The target is an AbiTii domain-containing protein from Rhodospirillales.

Target sequence: MTEPDFDPADSDRPASDPPVTDGMAPDELADFHAWRQRVVGTNISDKTLLATDYLNHFNEIVMLIEMIPDMPDMLEECLIWQPKSYQEHFRDSGFSDKDLAIEAYGHVPAKFKRPFEDTIAQAHQVVRHTLERVSVDIKDGAGEKLRVDCQTSVAMIHRIIQVANGIIHGTAHVMEQGEIDLYLSAD

Starting minibinder sequence: PSAAEVMLNLFERYLRAVDNLENVANLAIRFYRLMKDDFPEDAEEVKREAVERAREIEPRYAEVLRKVFEAPDMDNYGEVIRKYLR

A model of the two together, with the target as the first chain:
């Protein structure tokens, strides 16, 4: 039986540790602390056990959307893009810590995992909406609307990705679904 | 601008924001594959710019990234990087 949050390396942090341990059973807590030590020195966050490399699959679709106003044929590449689960992304990845990232995901505390997954779902929703809107813009020959819609969508997706990045590092809150709903209904 | 110019300018913008070797490799490989069939000379420029970015991060990284690009399967860039950096 060990005390939670017993890590002298955290003495430089302001105030007490966040309540990451709140609501965790003793075996879950011990498991989480063991995994935090196991990922030290890797590209996996030792705050949450989440890896930012997952966010690269969104950067792929964002980069393609940015090309569309100057190269509308890139829509076909966008339509091939598939959202990936965390595990699918790392299995397909060349990331050196990919097997560890997949394993660690099962040990991410719910206080981080749930808002992370909600944020990822929001990003997938915005990408799907964007591709539908952009498809119509291209079909209608609406070049200026196309450019504005691509720019606006890229900005929203980047904002969602930054929220996800903050969650990975233990410092963020999710976007309100109302903000996403307002964006999706705007036209 | 031409299609190749659009792709290179976008690559360069994203490349400037990347600060570690594996993400440089990942970004460069994606653009290389996107461009290699239609714009082979510009696809080679992607590799050259990536090597220079890697050198800016850490001089030793340039040689390692060249090994990634020479490998038969660039999708295993993490294994190549681990092998040559250790």
């Amino acid at each position: 039986m060990t005390e939670p949050d017993f890590d002298p390396a955290d003495s430089d942090r302001p105030a007490s540790d966040p309540p990451v341990t709140d609501g965790m059973a003793p075996d879950e807590l011990a498991d989480f602390h063991a995994w935090r030590q196991r990922v030290v020195g890797t590209n996996i966050s030792d705050k949450t056990l989440l890896a930012t490399d997952y966010l690269n699959h969104f950067n792929e679709i964002v980069m393609l959307i940015e090309m569309i106003p100057d190269m509308p044929d890139m829509l076909e590449e966008c339509l091939i893009w598939q959202p990936k689960s965390y595990q699918e992304h790392f299995r397909d990845s060349g990331f050196s810590d990919k097997d560890l990232a997949i394993e660690a995901y099962g040990h991410v505390p719910a206080k981080f995992k749930r808002p992370f997954e909600d944020t990822i779902a929001q990003a997938h929703q915005v990408v799907r909406h964007t591709l539908e809107r952009v498809s119509v813009d291209i079909k209608d020959g609406a070049g200026e609307k196309l450019r504005v819609d691509c720019q606006t969508s890229v900005a929203m997706i980047h904002r969602i990705i930054q929220v996800a990045n903050g969650i990975i590092h233990g410092t963020a809150h999710v976007m309100e679904q109302g903000e996403i709903d307002l964006y999706l209904s705007a036209d | 601008p031409s299609a190749a110019e659009v792709m290179l300018n976008l690559f360069e913008r994203y490349l400037r924001a990347v600060d570690n070797l594996e993400n440089v490799a990942n970004l460069a490989i994606r653009f290389y594959r996107l461009m290699k069939d239609d714009f082979p000379e510009d696809a080679e420029e992607v590799k050259r710019e990536a090597v220079e970015r890697a050198r800016e991060i850490e001089p030793r990284y340039a040689e390692v990234l060249r090994k990634v690009f020479e490998a038969p399967d660039m999708d295993n860039y993490g294994e190549v990087i681990r092998k040559y950096l250790r």

All structures and effects on binding described here are computed predictions, not measurements.

## Candidate 1: M7→E

M7, in the binder's first helix, rests against target methionines M67, M71 and M74. Modeling suggests that, upon M7→E, the binder loses much of its affinity. No reliable bound arrangement emerges, probably because a charged carboxylate is costly to bury among nonpolar side chains. The starting design remains the template, the best design so far and the basis for the next swap.

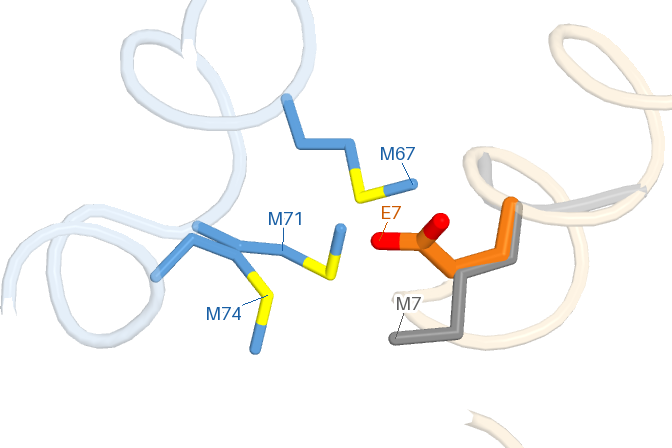
M7→E overlaid on the template's pose near target M67, M71 and M74, with the old side chain gray, the new one orange and target residues blue. Here and below, any dashes link polar atoms that lie close in one sampled model; the text counts only contacts that most of the models share.

## Candidate 2: Y14→H

Farther along helix 1, binder Y14 lies against target M63 and E66. The interaction between the target and the Y14→H variant is predicted to suffer, so the template stands. Histidine still touches M63 and forms a hydrogen bond to E66, but that bond apparently does not replace the packing of the larger ring.

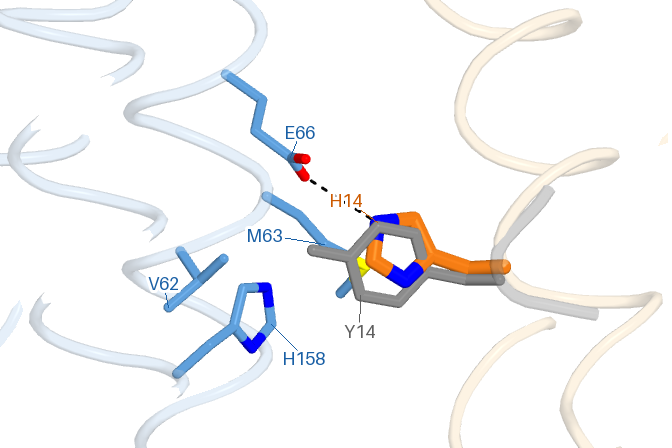
Y14→H with target V62, M63, E66 and H158.

## Candidate 3: E22→S

E22, in binder helix 2, forms hydrogen bonds with both the backbone and the side chain of S96, in a target loop. E22→S yields a binder expected to grip the target far less firmly than the template does. The variant cannot be placed with confidence, and E22 stays. Serine can form hydrogen bonds too, but is probably too short to span this gap.

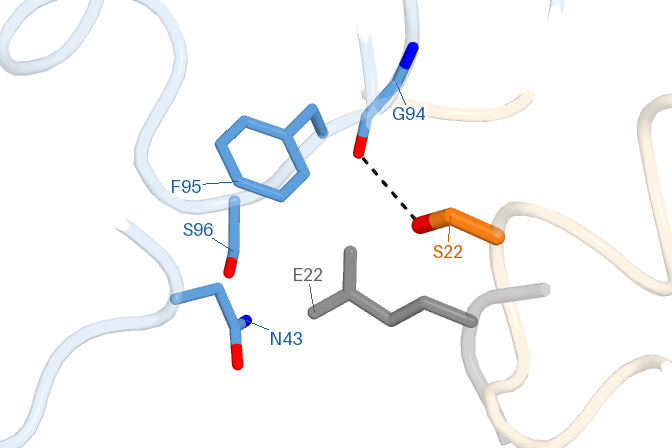
E22→S with target N43, G94, F95 and S96.

## Candidate 4: Y77→R

Y77, in binder helix 5, leans on G94 and F95 of the same target loop. The predicted binding outlook for Y77→R is strongly negative, and the swap is dropped. No dependable complex is found. A flexible, charged arginine is presumably a poor substitute for an aromatic ring lying against glycine and phenylalanine.

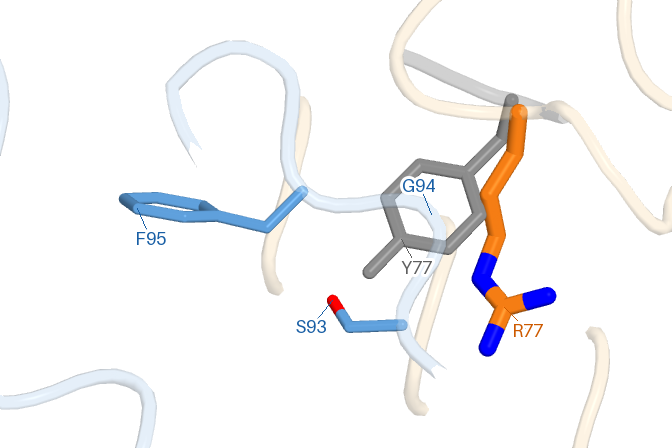
Y77→R overlaid on the template's pose, with target S93, G94 and F95.

## Candidate 5: R30→F

R30, in binder helix 2, forms a salt bridge with target E60. Modeling suggests that, upon R30→F, the binder gains a great deal of affinity, and this candidate becomes the template.

Phenylalanine gives up the salt bridge but nestles against target E60, M63 and L64. The likely explanation is that covering this largely nonpolar patch is worth more than an ion pair that competes with water. Even glutamate offers methylene groups for a ring to rest on.

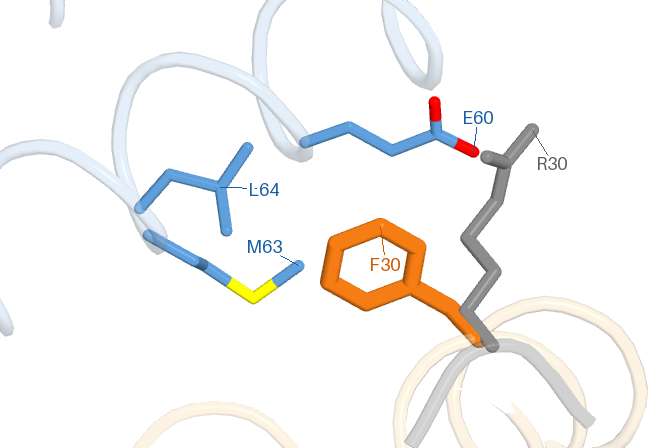
R30→F with target E60, M63 and L64.

## Candidate 6: R33→K

Binder R33 has no lasting contact with the target, and lysine preserves its positive charge. The computed interaction between the target and the R33→K variant suffers greatly, so R33 is kept. The variant has no trustworthy placement on the target, a result the contacts do not explain.

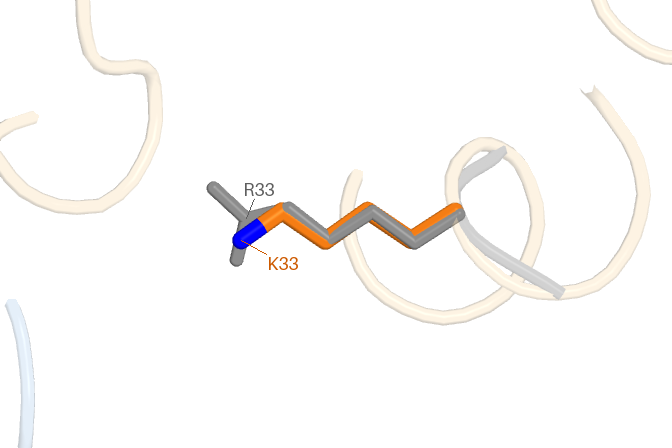
R33→K overlaid on the template's pose, with no target residue near enough to draw.

## Candidate 7: L27→R

L27, in binder helix 2, sits against target M63. L27→R yields a binder predicted to hold the target far less firmly, and the template is unchanged. No convincing bound structure results. Binder L10, Y14, F30 and F31 also gather around M63, so the swap probably pushes a charge into a hydrophobic cluster.

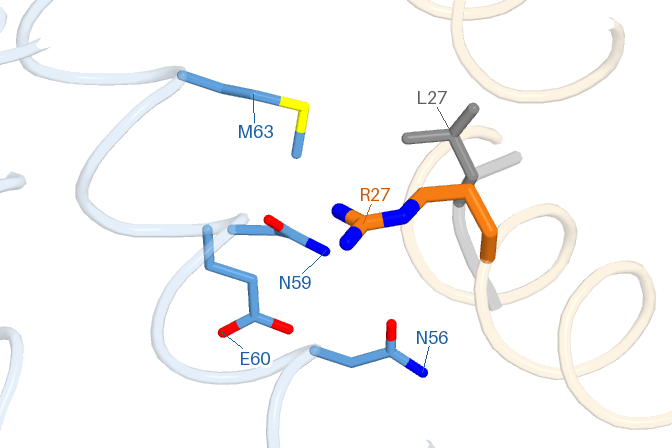
L27→R overlaid on the template's pose, with target N56, N59, E60 and M63.

## Candidate 8: Y77→K

Binder Y77 still lies against target G94 and F95 in the template carrying F30. For Y77→K, the modeled binding outlook is sharply negative, and tyrosine stays. As with arginine, the binder's position becomes uncertain. Lysine has length but no flat face, which may be what this loop requires.

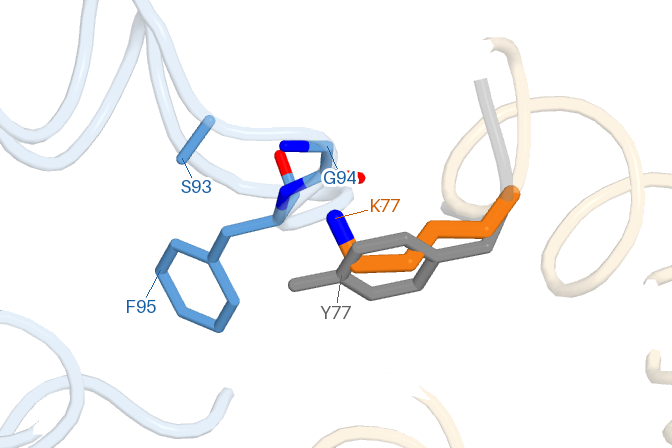
Y77→K overlaid on the template's pose, with target S93, G94 and F95.

## Candidate 9: N26→L

N26, in binder helix 2, only grazes target N56. Modeling suggests that the binder gains affinity upon N26→L, and the swap joins F30 in the template.

Leucine makes a real packing contact with N56, while elsewhere a salt bridge between binder R82 and target D97 disappears. The gain plausibly comes from a closer fit, since a nonpolar side chain can cover a polar neighbor without forming a hydrogen bond to it.

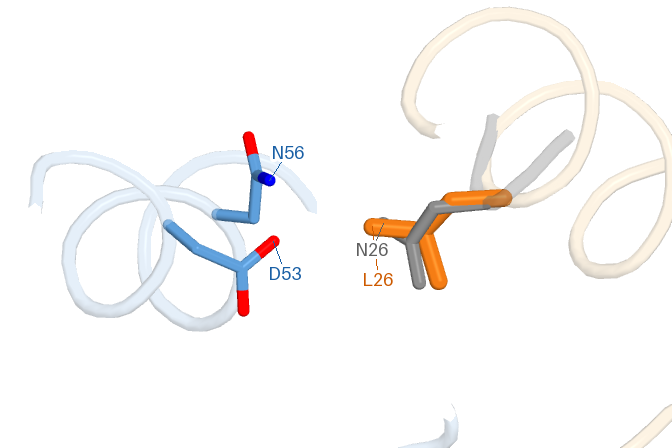
N26→L with target D53 and N56.

## Candidate 10: Y77→L

In the current template, binder Y77 touches target G94 and F95 and also forms a hydrogen bond to the F95 backbone. The interaction with the Y77→L variant is predicted to suffer badly, and the swap is set aside.

Leucine makes no sustained target contact. Binder E22 gains a contact with target G94, but L26 leaves target N56, and binder G78 and R82 lose their hydrogen bonds to the backbone of target G94 and S96. Because an uncharged replacement also fares poorly, charge alone seems unlikely to explain the results at position 77. All three replacements lack tyrosine's ring and hydroxyl, which may together seat helix 5 on the loop.

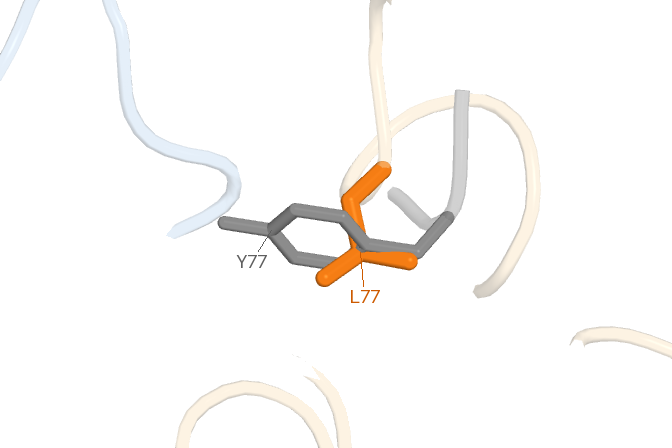
Y77→L with the old binder overlaid on the new pose and no target residue near enough to draw.

## Candidate 11: N23→H

N23, in binder helix 2, forms a hydrogen bond with target N56. N23→H yields a binder whose computed grip is far weaker than the template's, so N23 remains. The prediction settles on no clear complex. The bulkier imidazole ring may be unable to reproduce the bonding geometry of the small amide.

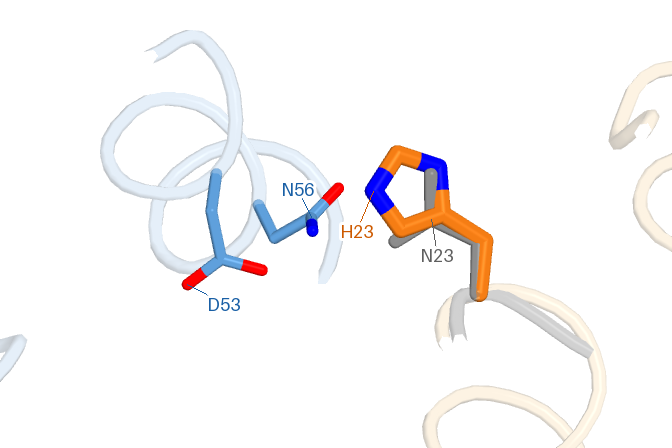
N23→H overlaid on the template's pose, with target D53 and N56.

## Candidate 12: F30→M

Binder F30 covers target E60, M63 and L64. The predicted binding outlook for F30→M is very unfavorable, and the template keeps phenylalanine.

Methionine reaches E60 and M63 but not L64, and binder R82 no longer rests against target S96. With both arginine and methionine ranking well below phenylalanine, the position appears to reward a broad, rigid ring that extends to L64, beyond hydrophobicity alone.

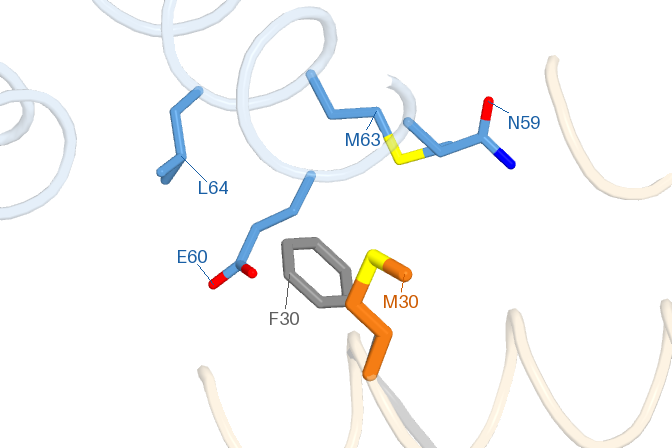
F30→M with target N59, E60, M63 and L64.

## Candidate 13: L10→F

L10, in binder helix 1, fits against target M63, E66 and M67. Modeling suggests that L10→F costs the binder much of its affinity, so the template stands.

Phenylalanine touches E66 and M67 but loses M63, and the binder shifts on the target. Binder A3 parts from target M71 and binder V6 from target D70, while E22 loses its hydrogen bond to the target S96 backbone. The ring is probably too large for the space and displaces the rest of the interface.

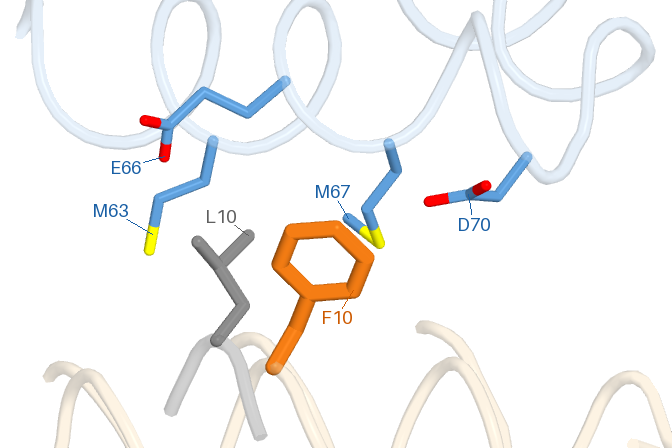
L10→F with target M63, E66, M67 and D70.

## Candidate 14: L10→V and R82→K

Binder L10 contacts target M63, E66 and M67, while R82, in helix 5, lies against target S96 and forms a hydrogen bond to its backbone. The interaction between the target and the variant carrying L10→V and R82→K is predicted to benefit, and both swaps enter the template.

Valine keeps M63 and M67 but releases E66, and binder V6 now also reaches M67. Lysine preserves the contacts with S96 and adds a salt bridge to target D97. A smaller residue at position 10 may let helix 1 settle closer, and the ion pair may steady the loop contact. Neither swap is tested alone, so the gain belongs to the pair.

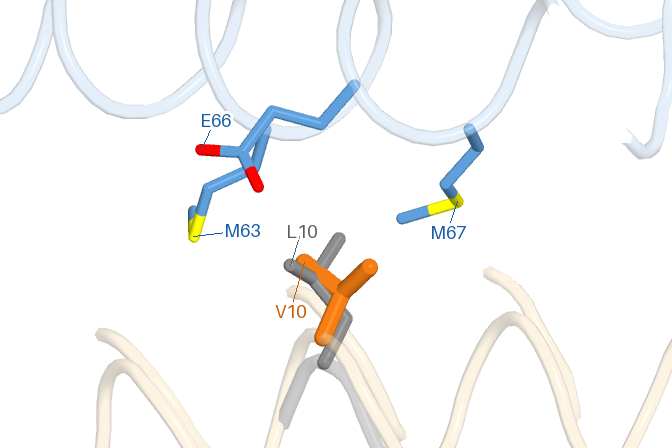
L10→V with target M63, E66 and M67.

## Candidate 15: D75→Y and K82→S

D75, in a binder loop, only brushes target S93 and G94, whereas binder K82 engages target S96 and D97. Together, D75→Y and K82→S yield a binder expected to grip the target about as firmly as the template, and neither swap is carried forward.

Y75 merely skims G94, and S82 keeps only a faint contact with S96, without the hydrogen bond or salt bridge. Elsewhere, binder M7 picks up target M67, and binder L34 moves from target M67 to M74. The salt bridge may be dispensable, although the paired swaps could conceal offsetting effects.

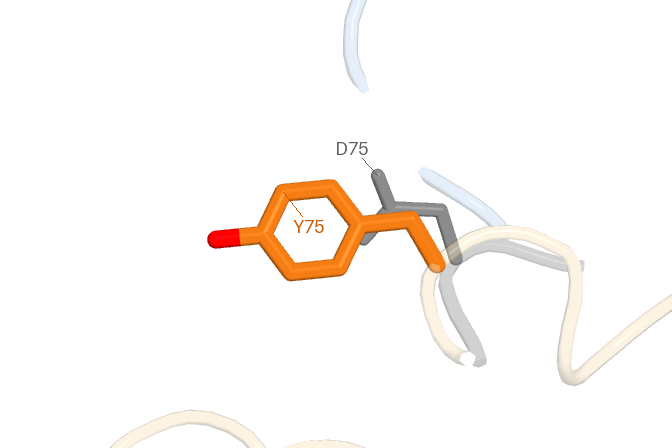
D75→Y, with no target residue near enough to draw.

## The final design and what the target favors

Candidate 14 ranks best overall. It carries L10→V, N26→L, R30→F and R82→K, has a confidently modeled interface, and is predicted to bind far better than the starting design.

Final sequence: PSAAEVMLNVFERYLRAVDNLENVALLAIFFYRLMKDDFPEDAEEVKREAVERAREIEPRYAEVLRKVFEAPDMDNYGEVIKKYLR

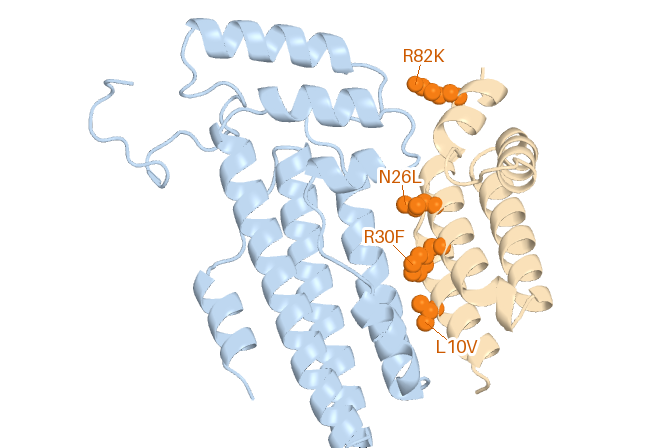
The whole final complex, with the target pale blue, the binder pale orange and side chains that differ from the start as orange spheres.

The predictions favor a binder that covers the target's nonpolar surface at M63, L64, M67 and M71 with well-fitted hydrophobic side chains. That means methionine at binder position 7, leucine at 27 and, most clearly, phenylalanine at 30. Tyrosine suits position 14, where in the final model it touches target M63 and forms hydrogen bonds to E66 and H158. Position 10 favors a compact aliphatic residue, valine or leucine.

Around that surface, the predictions favor asparagine at 23 and leucine at 26 against target N56. The target loop from G94 to D97 is best met by glutamate at 22 and tyrosine at 77, while lysine at 82 fits but appears less critical. Arginine is preferred to lysine at 33 for reasons that remain unclear.

The changes to avoid, according to these models, are charges at 7 or 27, a bulky ring at 10, smaller or nonaromatic residues at 14, 30 or 77, and swaps that alter the reach or shape of the hydrogen-bonding side chains at 22 and 23.